# Fitting a nanobody to a hydrophobic patch with a charged rim

The site on this target, a tetracycline repressor-like C-terminal domain-containing protein from Actinomycetes, poses a chemical problem. Its helices present leucines, alanines and phenylalanines beside acidic and basic side chains. A binder must cover the nonpolar surface without stranding those charges away from water.

Target sequence: MPRTAQQATTAEPTTAGPADLATQANALFAQAIAGPREQLGERLFRMSLTAWENPALRPQLLQKISSATTGEEGAAQLRDHFTALFVDRVGEVVPAPRLRLNAVVAQIVGLIMLRYVMRMEPIASVSVDELVDTFAPTVQRHLDAAQDLSGPDPTPSTPQIPGD

Starting nanobody: EVQLQASGGGLVQAGGSLRLSCAASRSTIGFLRNGWYRQAPGKQRELVASIFYDDFKNYPDSVKGRFAISRDNAENTVYLQMNSLKPEDTAVYYCNTKEFFFDTFWGQGTQVTVSS

Backbone model:
Amino acid sequence: MPRTAQQATTAEPTTAGPADLATQANALFAQAIAGPREQLGERLFRMSLTAWENPALRPQLLQKISSATTGEEGAAQLRDHFTALFVDRVGEVVPAPRLRLNAVVAQIVGLIMLRYVMRMEPIASVSVDELVDTFAPTVQRHLDAAQDLSGPDPTPSTPQIPGD
Amino acid sequence: EVQLQASGGGLVQAGGSLRLSCAASRSTIGFLRNGWYRQAPGKQRELVASIFYDDFKNYPDSVKGRFAISRDNAENTVYLQMNSLKPEDTAVYYCNTKEFFFDTFWGQGTQVTVSS
Repeated sequence: MPRTAQQATTAEPTTAGPADLATQANALFAQAIAGPREQLGERLFRMSLTAWENPALRPQLLQKISSATTGEEGAAQLRDHFTALFVDRVGEVVPAPRLRLNAVVAQIVGLIMLRYVMRMEPIASVSVDELVDTFAPTVQRHLDAAQDLSGPDPTPSTPQIPGD
Repeated sequence: EVQLQASGGGLVQAGGSLRLSCAASRSTIGFLRNGWYRQAPGKQRELVASIFYDDFKNYPDSVKGRFAISRDNAENTVYLQMNSLKPEDTAVYYCNTKEFFFDTFWGQGTQVTVSS
């Protein structure tokens, strides 16, 4: 089959529509949560960075970050999104106290701010693989401790829907 | 932007059933999560069902076992089947969708009235 690496080398960049990009992002998240639990932190970080490394998405994502800093409506949208993905959905897979799941989000958001907003070196320029190797062990430690702890009692009984 | 059209409300006797529909203006395949909410007069809006892209579903205890959310991606429509309705279920019902990139879109409400 002539399905070589040349798909990546064609001169015309792909122009995926918003629905195509959302479908791809859902698939990446599904892959992240479906794999071995011992590497869940790595896959969650890699999934997040894959989205931010996409030049078609990054301007939209930056606009959402900016909206979160200038008003409660934008902040609530960002909070609701991270809660749905990393607290509610990941929490179903890993029964962890909510604060531990917040710690996962804090690491991802912190990295995003340093790399893509503040452009702090060397974080802004190192490879995604190096970032994952550096930061994923901390995220995985929070997830593993939740598995080792059998008392997740500050966990809310239902997913929270802000502003409703 | 996504436009959502909720429909299927009406007047029904206690113990009856209704099926609400939330039709989307474009493909539902990319939606991260869809939700149904209700708001009774003088009360806060509350979630009554949600469904994730991977069909994980969640319900509060007040409707669990009576309400069922589903999605038909071929019809770009999310449904709420409401069975064993009680007068306490009387409310305006709203649907929403959350896309992966932080956007949430709401539909107009549809009235459900359950008579005793």

Numbering is sequential along each chain rather than by an antibody scheme, and CDR1 to CDR3 are the nanobody's binding loops. Every structure and effect on binding here is computed, not measured.

## Round 1: Ile29Ser, Phe102Tyr

In the starting design, our first running best, CDR1's Ile29 touches target Thr23, while CDR3's Phe102 nestles among target Leu61, Lys64, Leu78, His81 and Phe82. Predicted affinity falls. The variant cannot be placed reliably, so explanations are tentative, but a hydroxyl may be costly in that largely nonpolar pocket.

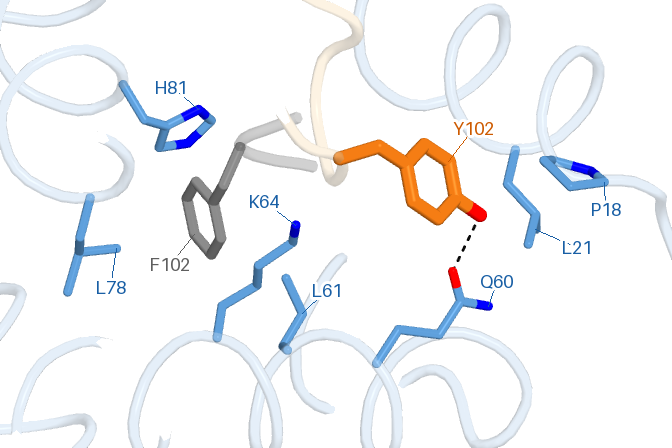
Phe102Tyr near target Leu61, Lys64, Leu78 and His81, with the old side chain gray, the new one orange and target residues blue. Each close-up shows one of several predicted models, with close polar atoms joined by dashes; the text counts only contacts that most of the models share.

## Round 2: Asn58Lys, Phe101Leu

Asn58 in CDR2 has no lasting contact, and Phe101 lies against target Leu21, Ala25 and Leu57. The predicted effect is neutral, so neither change is kept. Lys58 forms a salt bridge with target Asp88, while Leu101 retains only Leu57. Gain and loss may cancel.

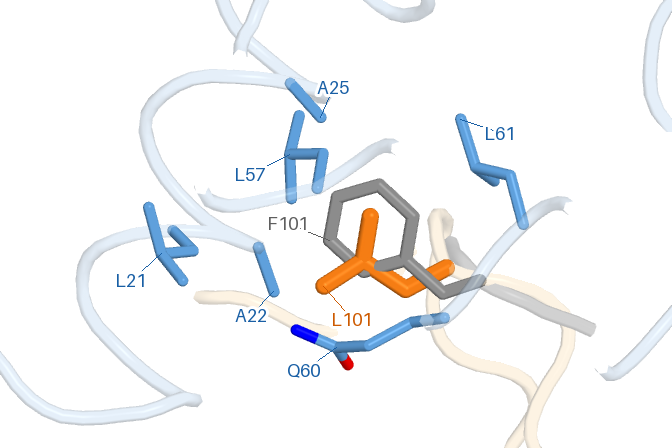
Phe101Leu beside target Leu21, Ala25 and Leu57.

## Round 3: Gly30Ser, Leu32His, Asp54Tyr, Phe100Leu

Gly30's backbone hydrogen-bonds to target Asn26, and Asp54 pairs with target Arg89. Leu32 and Phe100 both touch target Leu85, with Phe100 also meeting Ala25 and His81. Predicted affinity falls sharply. No dependable pose emerges, though removing a salt bridge and putting histidine against nonpolar surface are plausible costs.

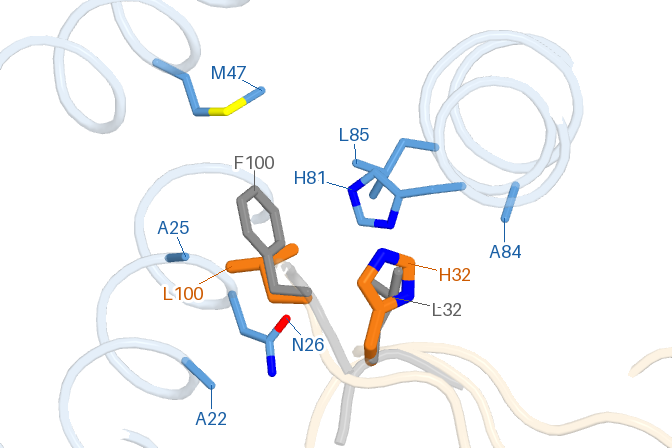
Phe100Leu and Leu32His, overlaid on the earlier pose, near target Ala25, His81 and Leu85.

## Round 4: Phe31Ser, Phe56Val

Phe31 bonds to target Asn26 through its backbone, and Phe56 rests on target Arg89 and Glu92. The predicted effect is positive, giving a new running best. Ser31 only grazes Asn26, and Val56 keeps Arg89. Binder Asn58 and Glu99 gain hydrogen bonds to target Glu92 and His81 respectively, so shedding bulk may let neighbours settle closer.

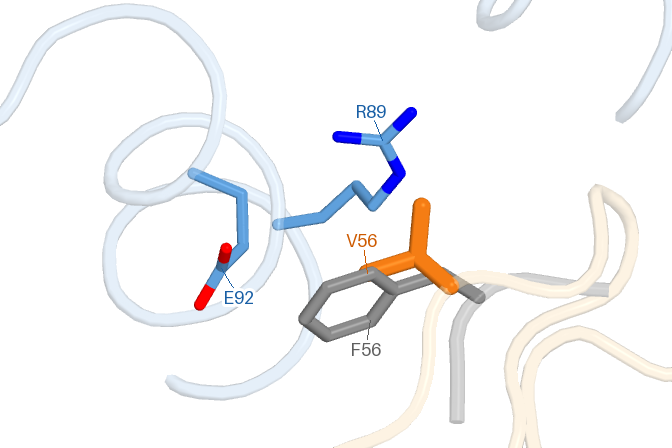
Phe56Val beside target Arg89 and Glu92.

## Round 5: Lys98Leu, Thr104Ser

In CDR3, Lys98 contacts target His81 and Ala84, while Thr104 has no regular partner. Predicted affinity rises sharply, and both changes carry forward. Leu98 sits against target Asp80 and His81, and Ser104 brushes Gln77 and His81. Leucine may cover this surface without the cost of partly burying a charge, although the changes are not tested separately.

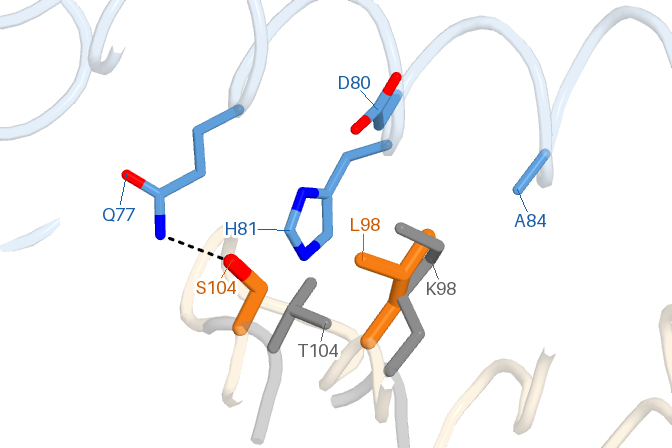
Lys98Leu and Thr104Ser near target Gln77, Asp80, His81 and Ala84.

## Round 6: Asn58Lys, Phe100Leu

Asn58 now hydrogen-bonds to target Glu92, and Phe100 covers target Ala25, Asn26, Phe29 and Leu85. Predicted affinity holds steady, and the running best stands. Lys58 makes a salt bridge with Glu92, while Leu100 loses only Phe29. A smaller hydrophobic residue seems tolerable here, unless the lysine masks a loss.

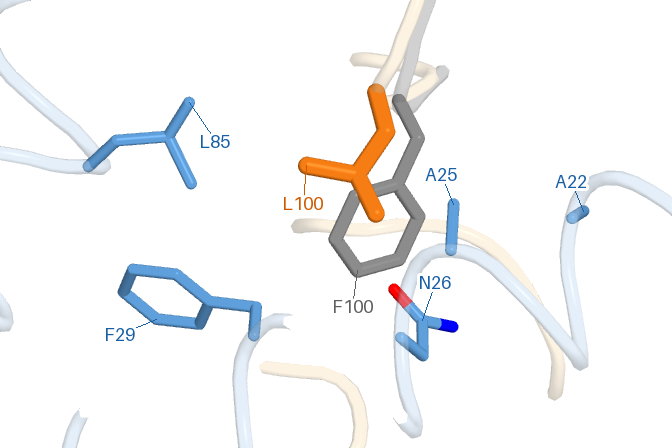
Phe100Leu among target Ala25, Asn26, Phe29 and Leu85.

## Round 7: Gly30Gln, Tyr53Lys, Lys57Tyr, Ser104Asp

Tyr53 lies on target Asn26, Phe29 and Ala30. The others make glancing contacts: Gly30 with target Ala22 and Asn26, Lys57 with Glu92, and Ser104 with Gln77 and His81. The predicted effect is negative. Gln30 and Asp104 gain hydrogen bonds, but Lys53 abandons the nonpolar patch and Asp104 approaches target Asp80. Lost packing and charge repulsion probably outweigh those bonds.

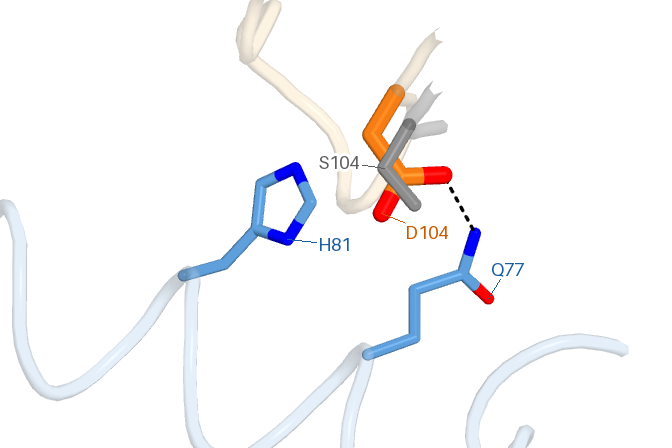
Ser104Asp beside target Gln77 and His81.

## Round 8: Tyr53Phe, Asn58Lys, Glu99Asp, Phe101Leu

Tyr53 covers target Asn26, Phe29 and Ala30, while Asn58 bonds to target Glu92 and Glu99's backbone to His81. Phe101 touches target Leu21, Ala25, Leu57 and Leu61. Predicted affinity rises, and all four changes join the running best.

Phe53 keeps Phe29 and Ala30, Lys58 pairs with Glu92, Asp99 preserves the backbone bond, and Leu101 moves to target Pro18, Leu21 and Ala22. The changes at 58 and 101 are jointly neutral in round 2, so the gain may come from the other two or from the new context.

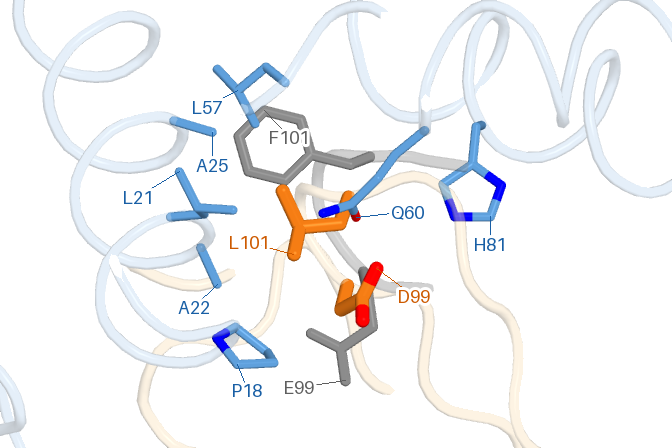
Phe101Leu and Glu99Asp near target Pro18, Leu21, Ala22 and His81.

## Round 9: Phe53Lys, Phe100Thr

Both rings touch target Phe29, with Phe53 also on Ala30 and Phe100 on Ala25, Asn26 and Leu85. The predicted effect is strongly negative. The binder shifts, Lys53 disengages, and Thr100 hydrogen-bonds to target Asn26. Polar bonds apparently cannot replace the nonpolar cover on Phe29.

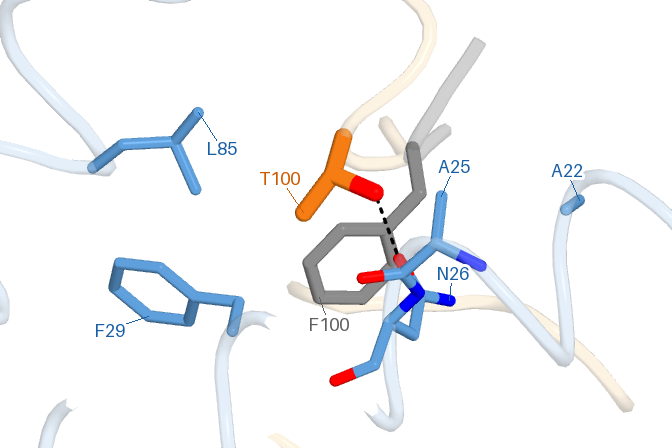
Phe100Thr near target Ala25, Asn26, Phe29 and Leu85.

## Round 10: Ser27Tyr, Phe52Ser, Val56Ile, Tyr59Ala

Phe52 spans target Ala84, Asp88 and Arg89, and Val56 meets Arg89 and Glu92. Ser27 and Tyr59 have no stable contacts. Predicted affinity falls steeply. Ile56 keeps the valine's partners and positions 27 and 59 stay unengaged, but Ser52 scarcely reaches Arg89. Losing the ring is the likeliest cause.

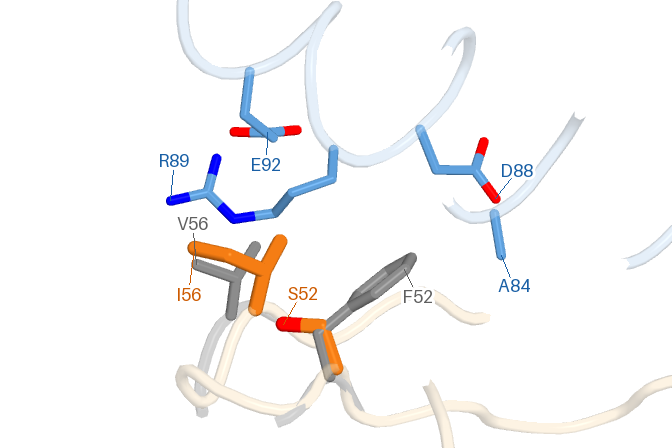
Val56Ile and Phe52Ser beside target Ala84, Asp88, Arg89 and Glu92.

## Round 11: Leu32Phe, Val56Arg

Leu32 rests on target Ala84 and Leu85, and Val56 on Arg89 and Glu92. Here the predicted effect is negative. Phe32 additionally reaches target Phe29 and Arg89, but the pose moves and binder Asp99 loses its bond to His81. Arg56 pairs with target Glu92 yet lies near Arg89, so both crowding and repulsion may contribute.

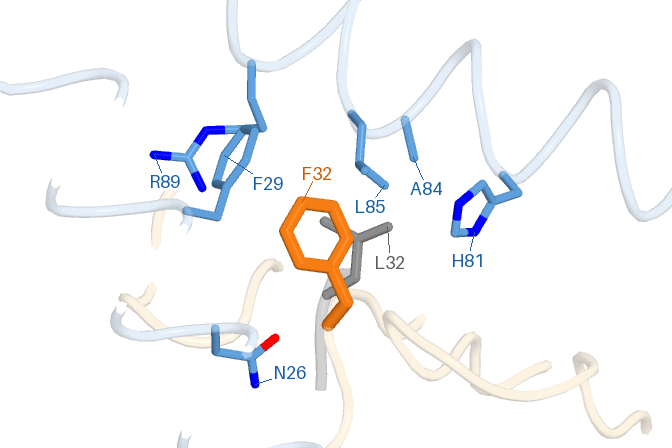
Leu32Phe near target Phe29, Ala84, Leu85 and Arg89.

## Round 12: Leu32Tyr, Tyr59Met

Leu32 again starts on target Ala84 and Leu85, with Tyr59 making no steady contact. Predicted affinity falls a long way. Tyr32 hydrogen-bonds to target His81, but the binder moves and its Leu101 leaves target Leu21 and Ala22. The ring may fit poorly, though Met59, still unengaged, could affect the nanobody's fold.

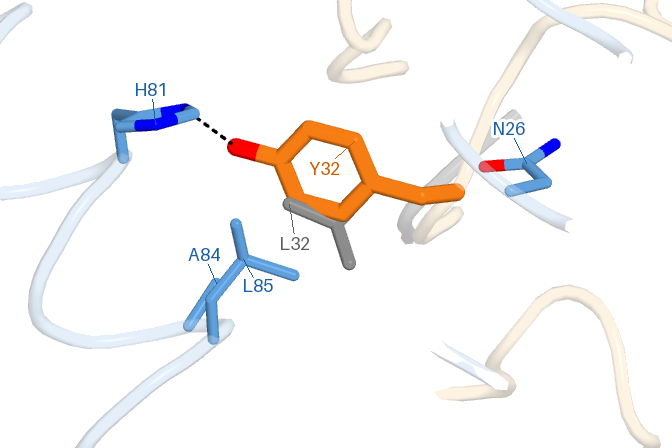
Leu32Tyr beside target His81, Ala84 and Leu85.

## Round 13: Leu32Pro, Phe52Tyr, Leu98Glu, Phe102Met

Leu32 and Phe52 share target Ala84, Leu98 touches target Asp80 and His81, and Phe102 fills its pocket, now including Leu85. The result is a strongly negative predicted effect. In a shifted pose, Tyr52 and Glu98 form hydrogen bonds, but Pro32 loses target Ala84 and Met102 loses Phe82 and Leu85. Thinner packing is a plausible explanation.

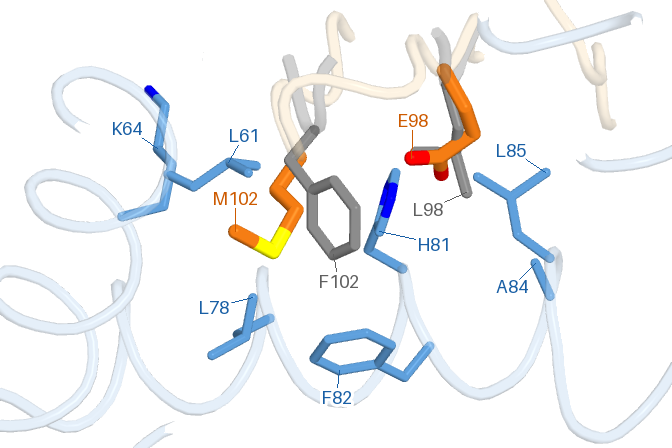
Phe102Met and Leu98Glu near target Leu61, Leu78, His81 and Phe82.

## Round 14: Phe53Ile, Asp54Pro, Leu101Phe, Phe102His

Phe53 covers target Phe29 and Ala30, Asp54 pairs with Arg89, Leu101 touches Pro18, Leu21 and Ala22, and Phe102 occupies its pocket. Predicted affinity falls heavily. The binder repositions, with Ile53 still on target Phe29 and Phe101 contacting more surface. However, Pro54 forfeits the salt bridge and His102 leaves the pocket, which probably matters more.

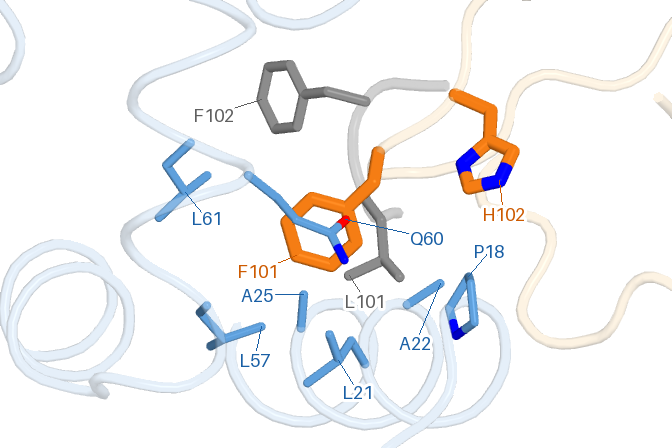
Leu101Phe and Phe102His near target Leu21, Ala25, Leu57 and Leu61.

## Round 15: Lys58Thr, Asp103Ser

Lys58 and Asp103 form salt bridges with target Glu92 and Lys64 respectively. Predicted affinity is essentially unchanged, and the running best stays. Thr58 still touches Glu92, while Ser103 hydrogen-bonds to Lys64 and preserves a backbone bond to target His81. These bridges seem to add little, perhaps because water competes for the charges.

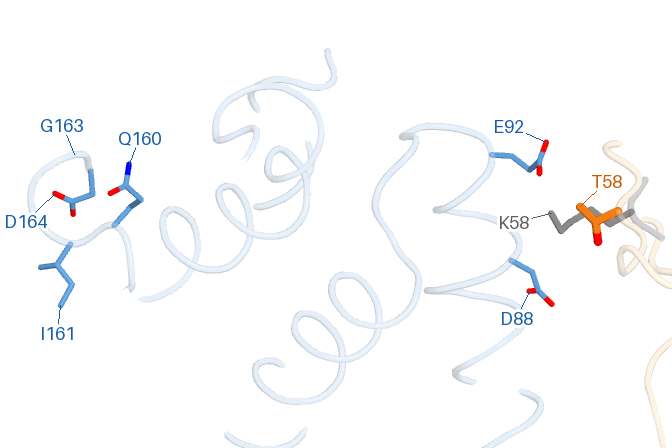
Lys58Thr near target Asp88 and Glu92.

## Round 16: Phe52Trp, Leu98Ile

Phe52 lies across target Ala84, Asp88 and Arg89, and Leu98 against Asp80 and His81. The predicted effect is large and negative. Both new side chains reach target Leu85 as the pose changes, and Ile98 gives up Asp80 and His81. Both remain hydrophobic, which suggests that size or branching is at fault.

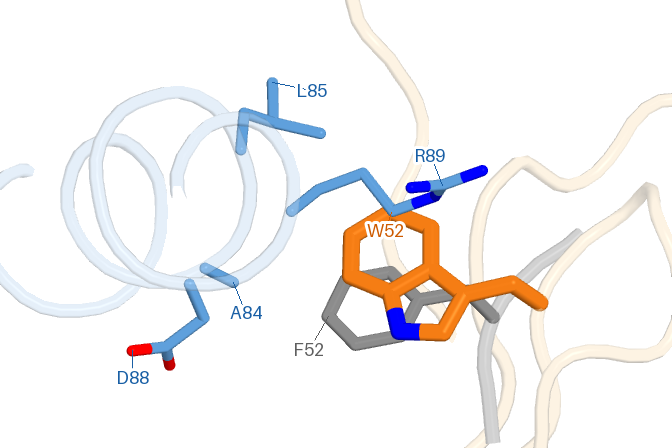
Phe52Trp beside target Ala84, Leu85, Asp88 and Arg89.

## Round 17: Tyr59Leu, Phe102Ser

Tyr59 has no consistent partner, whereas Phe102 contacts target Leu61, Lys64, Leu78, His81, Phe82 and Leu85. Predicted affinity falls markedly. The binder shifts, Leu59 stays unengaged, and Ser102 offers only a backbone bond to target Lys64. The emptied pocket is the probable cause.

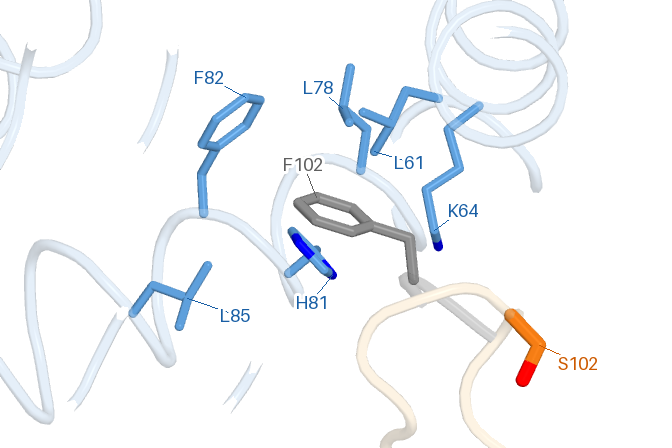
Phe102Ser among target Leu61, Lys64, Leu78, His81, Phe82 and Leu85.

## What this target wants

The best design comes from round 8 and carries Phe31Ser, Tyr53Phe, Phe56Val, Asn58Lys, Lys98Leu, Glu99Asp, Phe101Leu and Thr104Ser. Its interface is modelled with confidence, and its predicted affinity is far above the starting design's.

Final sequence: EVQLQASGGGLVQAGGSLRLSCAASRSTIGSLRNGWYRQAPGKQRELVASIFFDDVKKYPDSVKGRFAISRDNAENTVYLQMNSLKPEDTAVYYCNTLDFLFDSFWGQGTQVTVSS

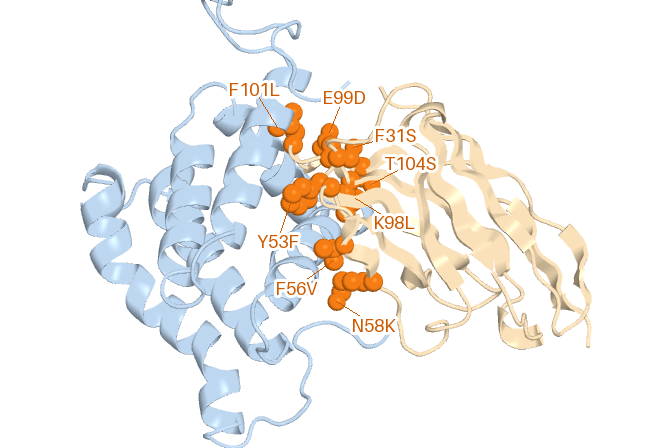
The final complex, with the target pale blue, the binder pale orange and side chains that differ from the start as orange spheres.

Because changes come in groups, preferences at single positions are inferences. The predictions favor a hydrophobic core: binder Phe102 in the pocket around target Leu61, Leu78 and Phe82, Phe53 on target Phe29 and Ala30, and Phe52 across target Ala84 and Arg89. They favor leucine at binder 32, on target Ala84 and Leu85, and at 98, against target His81. Positions 100 and 101 appear to accept either phenylalanine or leucine.

At the rim, the predictions favor keeping binder Asp54 opposite target Arg89, with a compact valine at 56, while 58 and 103 tolerate uncharged polar residues. They disfavor polar substitutions in the core, larger side chains at 32 and 52, and like charges near target Asp80 or Arg89. In these models, extra hydrogen bonds do not make up for lost nonpolar packing.